User: What is the target, and where does the binder sit on it?

Expert: It is a DNA mimic protein DMP19 C-terminal domain-containing protein from Bacteroidota, possibly just one domain of it. The site is a mostly helical surface with adjoining loops, mixing acidic, basic, polar and aromatic side chains. All structures and outcomes here are computed predictions, not measurements.

User: My binder is an antibody Fv, numbered sequentially along each chain.

Target: MGIFDLFKKKIEPKIAEKQIVEKEPYEKIMEIDERLNKISDYGNNLSTLNTSQQVVLIIENLEREINNGGFNLFYSNSSGNHAHITVEYLKKIGADKTAELVEKANLEWPNNNVPKDRTERQAILKKIEHKADQVWEDCGQLFYKYEDDIPYLLMKFVNANRTDFE

Starting binder: VH: QVQLQESGPGLVKPSQTLSLTCTVSAYSIYDDATWNWIRQHPGKGLEWIGYIDELGSTKYNPSLKSRVTISRDTSKNQFSLKLSSVTAADTAVYYCARDDALKNDTSWGQGTTLTVSS VL: DIQMTQSPSSLSASVGDRVTITCRASQNIGYWLAWYQQKPGKVPKPLIYSTLFLRSGVPSRFSGSGSGTDFTLTISSLQPEDVATYFCHQYGGRNWTFGAGTKLELK

This is the structural model for those sequences.
């Protein structure tokens, strides 16, 4: 069972595969993300997506919101419905440094619980944001350094799960 | 389709406070968007000033932060910009804009010219 | 702040020419870049979002490419109505910043 995989792994040229993946990640990820957003109504209906597709969509929604307005905006908008599973999905693609940032930001919420209901989440957010703002700003500044190469990690994940994106 | 319209005094004297209002129609400012102010200096590029979000939280360009206040009046579907201690360098066309990052949807107002002159 | 270096600052081209305008970001911004068209006396009009995707109603002769720090707007066959100033806009971190613009004129 594993022996054939080992022989195939040794035979395949890694340099060519890496170059193809590195050339494709940025553009291909954005094409996949655009398609997934349209079929899921921008994340409002995740049941239209398989788990691999949800990984891509949820991580890209995190990126859009953090880049646009930091963790405060991420929690205020519908992206915050998925705050805890976002940590799991970042770990799933190997974005462990970024997962730690999101996990640290989530810990500012009472009982480490970011409500999935947006109205409840926004009410609590108003109560805690003054005390949490410094932690969230610090996490955002580290996020903007992109120590995890998220486009590359996402494309590696897509290539490992190709049939889920066809 | 959301529509945005800037309004303001057109002319402000140095050291005074610039005050602009953006009136939003066909849309409530209670949605998931950020409500932005951007300016364009004569013959130059664009400079982002800041935004206010649905909860009333603000984020400002660090270069302007000490002089900027963005606020909203939800009863009038308006958001406003105040820029204090203006100089001739603040002369620009000022735009308001709605941005929804999740939907990649950005809409701009028509712009209003603001001149700082003695 | 992320500096956007846009080039060229101006160019002249003939109808039917292929036109290329570039923006370079001072740090990696992924694919979080938009292109705007601004005609004299008019508001900037969004053309392209997320590096690649045309806004509704934008002619297919416009295209975007790039990622990370280097981005390109291409007009495959210039038309007279494309005379305008073009700006890139980064939204890949911190505050929004814009390129200084490229003024495109007919020869």
């Amino acid at each position: 069972m594993g022996i054939f995989d080992l022989f195939k792994k040794k035979i395949e040229p890694k340099i060519a595969e890496k170059q193809i993946v590195e050339k494709e990640p940025y553009e291909k990820i954005m094409e996949i993300d655009e398609r997934l957003n349209k079929i899921s109504d921008y994340g409002n209906n995740l049941s239209t997506l398989n788990t691999s597709q949800q990984v891509v969509l949820i991580i890209e929604n995190l990126e859009r919101e953090i880049n646009n307005g930091g963790f405060n905006l991420f929690y205020s908008n519908s992206s915050g419905n998925h705050a805890h599973i976002t940590v799991e999905y970042l770990k799933k693609i190997g974005a462990d440094k970024t997962a730690e940032l999101v996990e640290k930001a989530n810990l500012e919420w009472p009982n480490n619980n970011v409500p999935k209901d947006r109205t409840e989440r926004q009410a609590i957010l108003k109560k805690i944001e003054h005390k949490a703002d410094q932690v969230w700003e610090d996490c955002g500044q580290l996020f903007y350094k992109y120590e995890d190469d998220i486009p590359y990690l996402l494309m590696k994940f897509v290539n490992a799960n190709r049939t889920d994106f066809e | 389709q959301v529509q945005l319209q800037e309004s303001g005094p057109g002319l402000v004297k140095p050291s005074q406070t610039l005050s602009l209002t953006c009136t939003v129609s066909a849309y409530s400012i209670y949605d998931d968007a950020t409500w932005n102010w951007i300016r364009q200096h004569p013959g130059k590029g664009l400079e982002w000033i800041g935004y206010i979000d649905e909860l009333g939280s603000t984020k400002y360009n660090p270069s302007l932060k000490s002089r900027v206040t963005i606020s909203r009046d939800t009863s009038k579907n308006q958001f406003s910009l105040k820029l204090s201690s203006v100089t001739a360098a603040d002369t620009a066309v000022y735009y308001c804009a709605r941005d929804d990052a999740l939907k990649n949807d950005t809409s701009w107002g028509q712009g209003t010219t603001l001149t700082v002159s003695s | 702040d992320i500096q956007m270096t846009q080039s060229p600052s101006s160019l002249s081209a003939s109808v039917g020419d292929r036109v290329t305008i570039t923006c370079r970001a001072s740090q990696n911004i992924g694919y979080w870049l938009a292109w705007y068209q601004q005609k004299p006396g008019k508001v900037p009009k969004p053309l392209i979002y997320s590096t690649l995707f045309l806004r509704s109603g934008v002619p297919s002769r416009f295209s975007g490419s790039g990622s990370g720090t280097d981005f390109t707007l291409t007009i495959s066959s210039l038309q007279p109505e494309d005379v305008a100033t073009y700006f890139c806009h980064q939204y890949g971190g911190r505050n929004w910043t814009f390129g200084a613009g490229t003024k495109l004129e007919l020869k």

Each variant is compared with the baseline, the best design so far. Heavy-chain D32, in CDR-H1, touches target N77 and forms a salt bridge with R118. Light-chain W96, in CDR-L3, hydrogen-bonds to target N68. Is binding lost with heavy-chain D32V and light-chain W96S together?

Expert: Yes, predicted binding declines sharply, so the baseline stays. The valine still touches target N77 but cannot pair with R118, and the serine makes no lasting contact. The binder shifts, gaining some contacts but losing others with target L73, Q122 and E129. The lost polar anchors probably matter, though the two mutations cannot be separated.

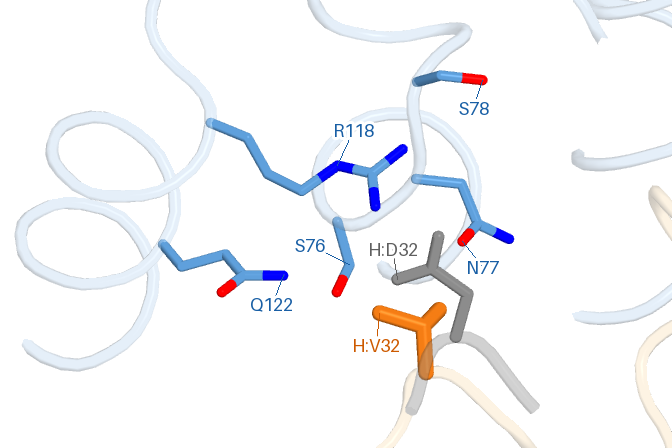
Heavy-chain D32V near target S76, N77, S78, R118 and Q122, with the old side chain gray, the new one orange and target residues blue. The close-ups each come from a single predicted structure, whose polar contacts are dashed; the text goes by what most predictions agree on, which may be fewer bonds.

User: Heavy-chain I29, in CDR-H1, has no lasting contact with the target. Is I29D affinity-enhancing, affinity-reducing or neutral?

Expert: Affinity-enhancing, by prediction, and it joins the baseline. The aspartate makes no lasting contact either, but nearby heavy-chain D31 gains a backbone hydrogen bond to target R118. The effect may be indirect, through how the loop sits.

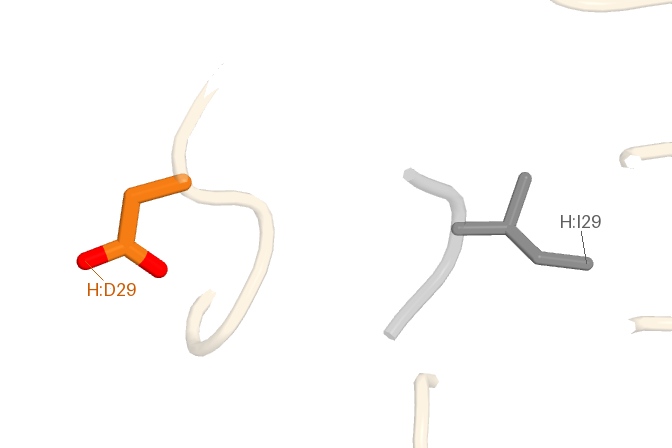
Heavy-chain I29D, with the old binder laid onto the new pose and no target residue close enough to draw.

User: Light-chain G93, in CDR-L3, only grazes target N67 and Y144. Does G93R give the target a stronger partner than the baseline?

Expert: No, an equivalent one in the model, so it is not kept. The arginine rests against target Y144 and bonds backbone to backbone with N67, while light-chain R94 reaches target G70. These added contacts bring no evident benefit.

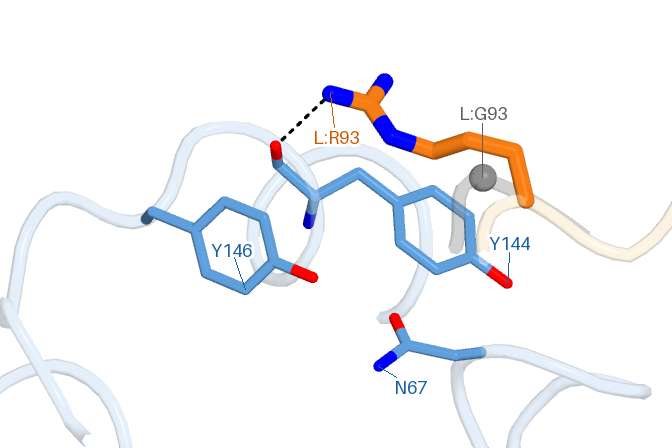
Light-chain G93R beside target N67, Y144 and Y146.

User: Next door, light-chain R94 leans on target Y144. With R94G, would the complex be more or less stable?

Expert: More stable, as computed, and R94G is carried forward. The glycine's backbone hydrogen-bonds to target Y144 and to the backbone of N67, and heavy-chain A101 gains contact with target R64. Shedding the side chain probably lets the loop settle close enough for its main chain to do the bonding.

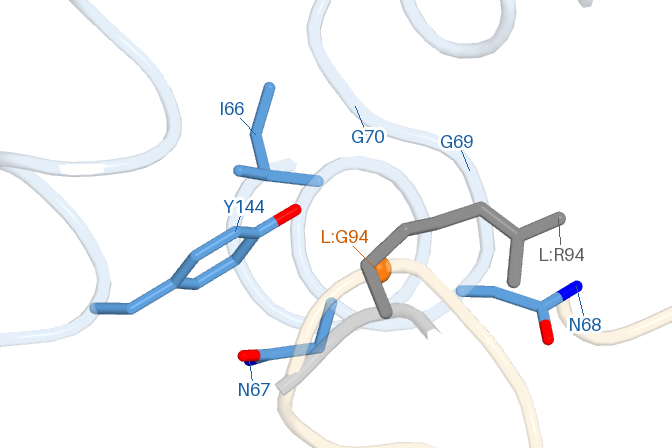
Light-chain R94G among target N67, N68, G69, G70 and Y144.

User: Heavy-chain D32 now hydrogen-bonds to target N77 and S78 as well as pairing with R118. Heavy-chain N104, in CDR-H3, brushes target R64. Does binding suffer with D32T/N104E?

Expert: Yes, predicted binding declines, and the pair is dropped. The glutamate forms a salt bridge with target R64, but the threonine merely touches N77, without the hydrogen bonds or the R118 pairing. The new bridge may be too little to repay that loss, although neither mutation is tested alone.

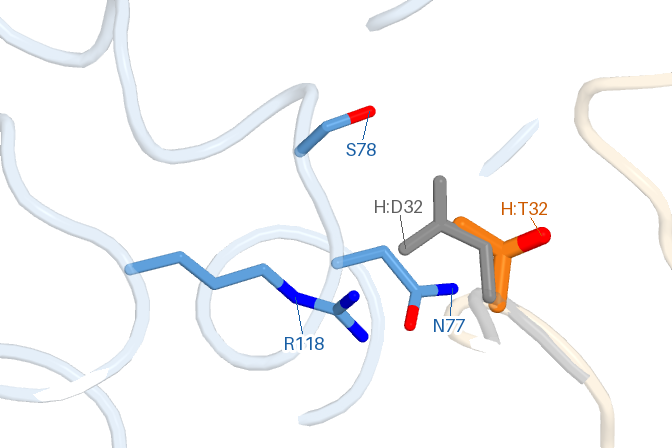
Heavy-chain D32T near target N77, S78 and R118.

User: Light-chain G94 holds target N67 and Y144 through its backbone. How would you classify G94A?

Expert: As affinity-reducing in the predictions, so glycine stays. Alanine keeps the bond to target N67 and touches G69 and Y144, but the hydrogen bond to Y144 disappears. Heavy-chain Y51 gains one to the backbone of target G69, without rescuing the result. Even a methyl group seems to disturb the close fit.

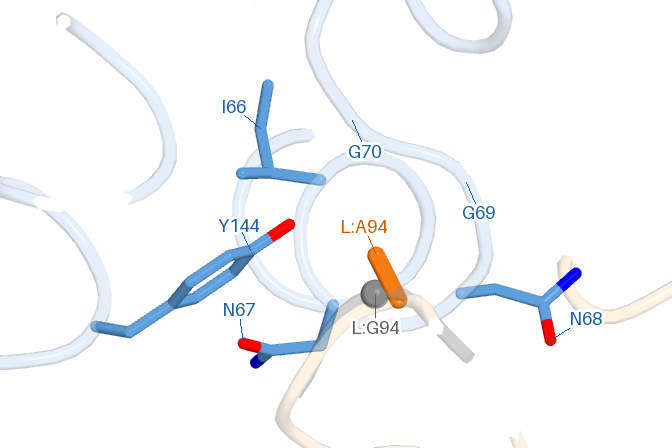
Light-chain G94A among target N67, N68, G69, G70 and Y144.

User: Heavy-chain D31, in CDR-H1, makes a backbone hydrogen bond to target R118. Does D31S make a stronger partner?

Expert: No, the predicted partner is equivalent, and the baseline is unchanged. Serine keeps the same bond, and heavy-chain Y51 again reaches target G69. A bond made through the backbone presumably has little need of the acidic side chain.

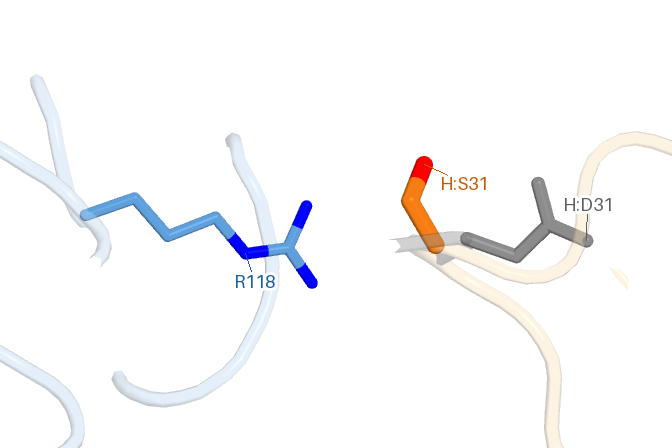
Heavy-chain D31S beside target R118.

User: Heavy-chain L102, in CDR-H3, lies against target R64. Would L102I leave the complex more or less stable?

Expert: About equally stable in the model, so leucine remains. Isoleucine touches target Y42, N61 and E65 instead, while heavy-chain D99 bonds to target N68 and the heavy-chain Y51 bond appears too. This spot seems to accept either shape of hydrophobic side chain.

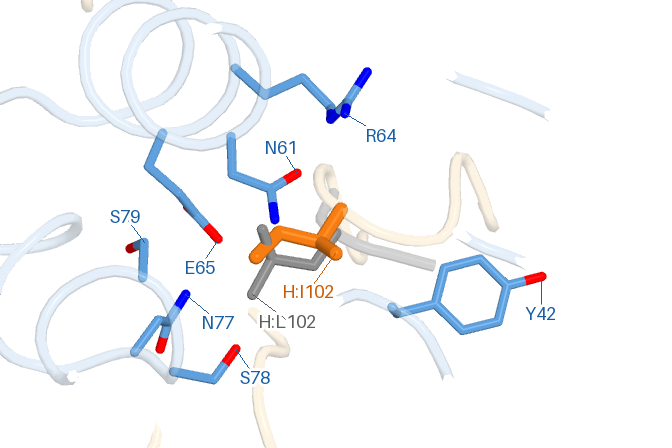
Heavy-chain L102I near target Y42, N61, R64 and E65.

User: Heavy-chain L55, in CDR-H2, contacts target Q122, L125 and K126, and heavy-chain K103, in CDR-H3, contacts target Y42. Is binding lost with L55I/K103S?

Expert: No, it is predicted to be preserved, though the pair is not adopted. Isoleucine keeps target Q122 and L125 but lets go of K126, and serine still meets Y42. The heavy-chain Y51 bond recurs. Unless the two changes cancel, neither the leucine's exact shape nor the lysine's charge appears essential.

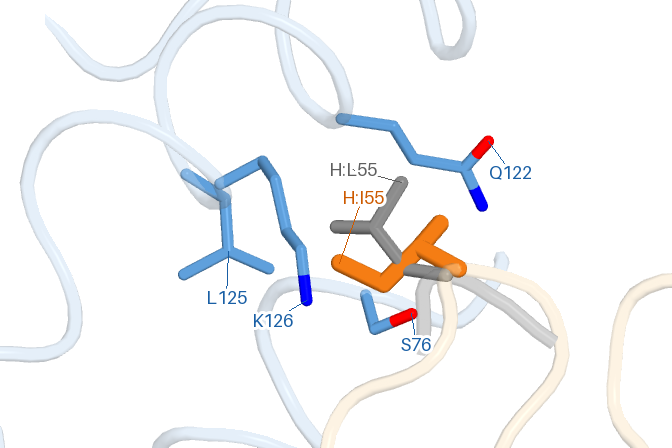
Heavy-chain L55I near target S76, Q122, L125 and K126.

User: Heavy-chain Y30, in CDR-H1, has no persistent target contact. Light-chain W32, in CDR-L1, spans target M30, E63, R64 and N67. Do heavy-chain Y30W and light-chain W32T together enhance affinity, reduce it or leave it alone?

Expert: They reduce predicted affinity and are set aside. The new tryptophan finds no lasting contact, and the threonine retains only target N67. Heavy-chain E54 picks up target R118 and Q122, while heavy-chain D31 loses its bond to R118. Removing a broad ring that covers several target side chains is the likelier cause, but the heavy-chain mutation may contribute.

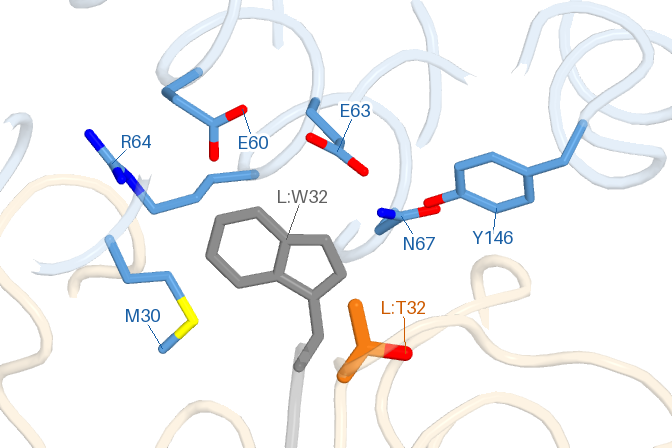
Light-chain W32T near target M30, E63, R64 and N67.

User: Light-chain Y91, in CDR-L3, skims target N67 and N68. Would the target have a stronger partner with Y91N?

Expert: No, a comparable one by computation, so tyrosine stays. The asparagine bonds backbone to backbone with target N68, suggesting that the ring is dispensable here. The heavy-chain Y51 bond shows up once more; since it accompanies unrelated mutations, it says little about any of them.

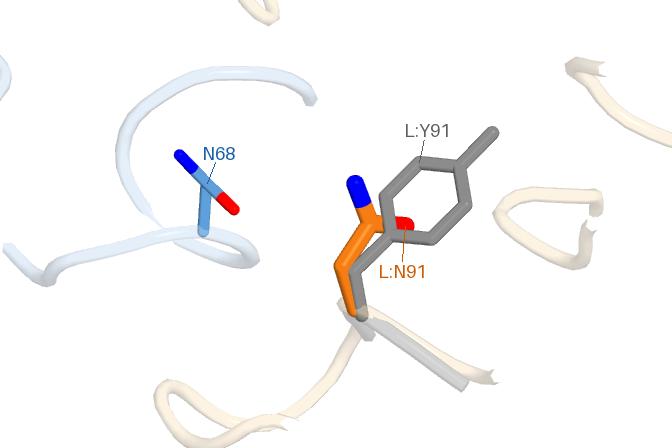
Light-chain Y91N beside target N68.

User: Back at light-chain G94, with its backbone bonds to target N67 and Y144, what does G94H do to the stability of the complex?

Expert: The modelled complex is less stable, and glycine is retained. Histidine rests on target Y144, much as the original arginine does, and the backbone bonds vanish. Heavy-chain L55 gains a backbone bond to target K126. Arginine, alanine and histidine all trail glycine, which suggests that a side chain here hinders the main chain's approach.

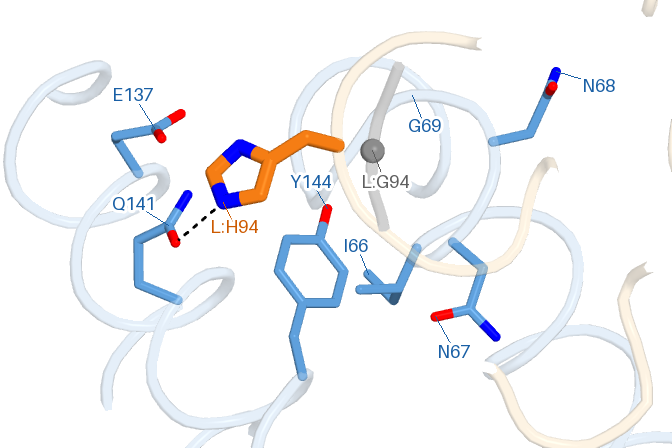
Light-chain G94H near target N67, N68, G69, E137, Q141 and Y144.

User: Heavy-chain K59, in CDR-H2, lightly touches target G69 and G70. Light-chain G92, in CDR-L3, is in faint contact with target N67, Y144 and Y146. Does binding drop with heavy-chain K59R plus light-chain G92E?

Expert: Yes, predicted binding falls steeply, and neither is kept. The arginine forms a salt bridge with target E137 and the glutamate lies against Y144, but light-chain W32 loses target M30. A charged side chain replacing glycine may distort this close-fitting loop, though the contacts do not explain so large a drop or show which mutation causes it.

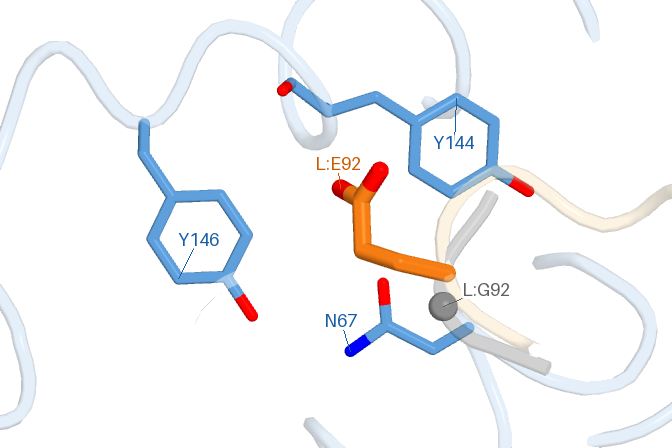
Light-chain G92E near target N67, Y144 and Y146.

User: In CDR-H2, heavy-chain E54 has no lasting target contact, while L55 sits against target Q122, L125 and K126. Which class does E54N/L55S fall into?

Expert: Predicted affinity-enhancing, and both mutations enter the baseline. The asparagine grazes target R118 and Q122, and the serine hydrogen-bonds to S76 while still touching Q122. Heavy-chain G56, S57 and Y51 gain hydrogen bonds to target K126, N72 and G69, respectively. The loop appears to trade hydrophobic contact for a better polar fit, with the credit belonging to the pair.

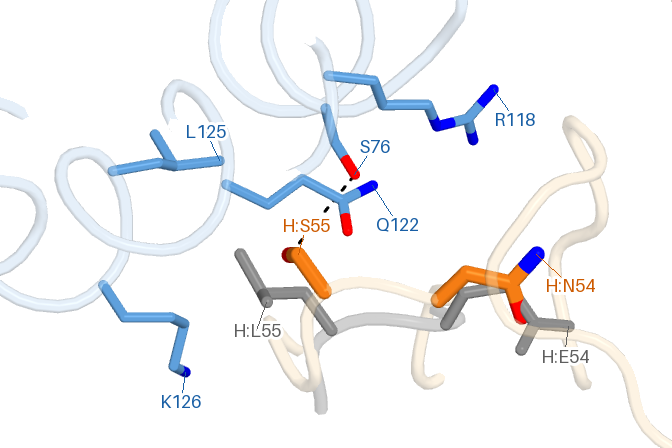
Heavy-chain E54N/L55S near target S76, R118, Q122, L125 and K126.

User: Light-chain G30, in CDR-L1, makes no consistent target contact. Does G30S yield a stronger partner than the baseline?

Expert: No, an equivalent one in the predictions, so it is left out. The serine touches target Y146 and light-chain S67 meets target Y26, but heavy-chain Y51 and S57 lose their bonds to target G69 and N72. The gains and losses may simply balance.

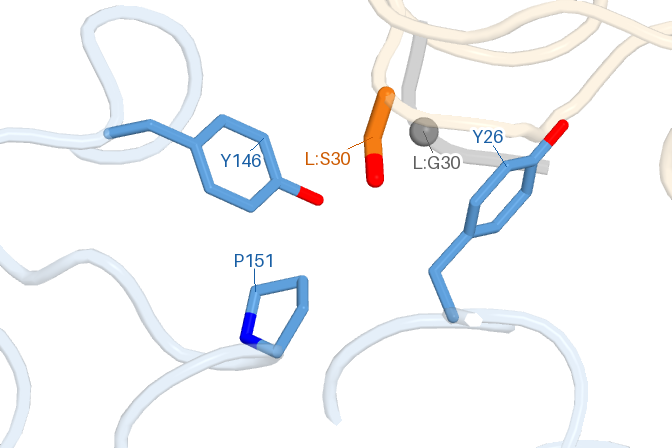
Light-chain G30S near target Y26, Y146 and P151.

User: Which design is best overall?

Expert: The one combining heavy-chain I29D/E54N/L55S with light-chain R94G. It is predicted to bind far better than the start, and its interface is modelled with confidence.

Final binder: VH: QVQLQESGPGLVKPSQTLSLTCTVSAYSDYDDATWNWIRQHPGKGLEWIGYIDNSGSTKYNPSLKSRVTISRDTSKNQFSLKLSSVTAADTAVYYCARDDALKNDTSWGQGTTLTVSS VL: DIQMTQSPSSLSASVGDRVTITCRASQNIGYWLAWYQQKPGKVPKPLIYSTLFLRSGVPSRFSGSGSGTDFTLTISSLQPEDVATYFCHQYGGGNWTFGAGTKLELK

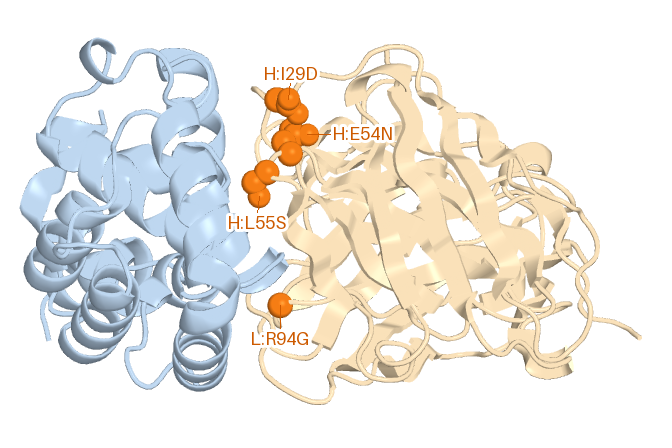
The whole final complex, with the target pale blue, the binder pale orange and side chains that differ from the start as orange spheres.

User: What does this target want from a binder?

Expert: The predictions favor a close backbone fit against target N67 and Y144, with glycine at light-chain 94. They favor small polar residues in CDR-H2, where heavy-chain S55 and S57 bond to target S76, N72 and E129, with asparagine at heavy-chain 54. Aspartate at heavy-chain 29 seems to help indirectly.

They also support keeping heavy-chain D32 for target S78 and R118, light-chain W32 across target E63, R64 and N67, and light-chain W96 at target N68, although these are only ever replaced alongside another mutation. Light-chain Y31, Y49, L52 and F53 cover the target helix from Y26 to E34 but remain untested. Heavy-chain 31 and 102 and light-chain 30, 91 and 93 tolerate the substitutions tried.

The predictions argue against a side chain at light-chain 94, against losing the heavy-chain 32 acid or shrinking those tryptophans, and against combining heavy-chain K59R with light-chain G92E. A new salt bridge is not enough to recommend a variant, since several that gain one are predicted to bind worse.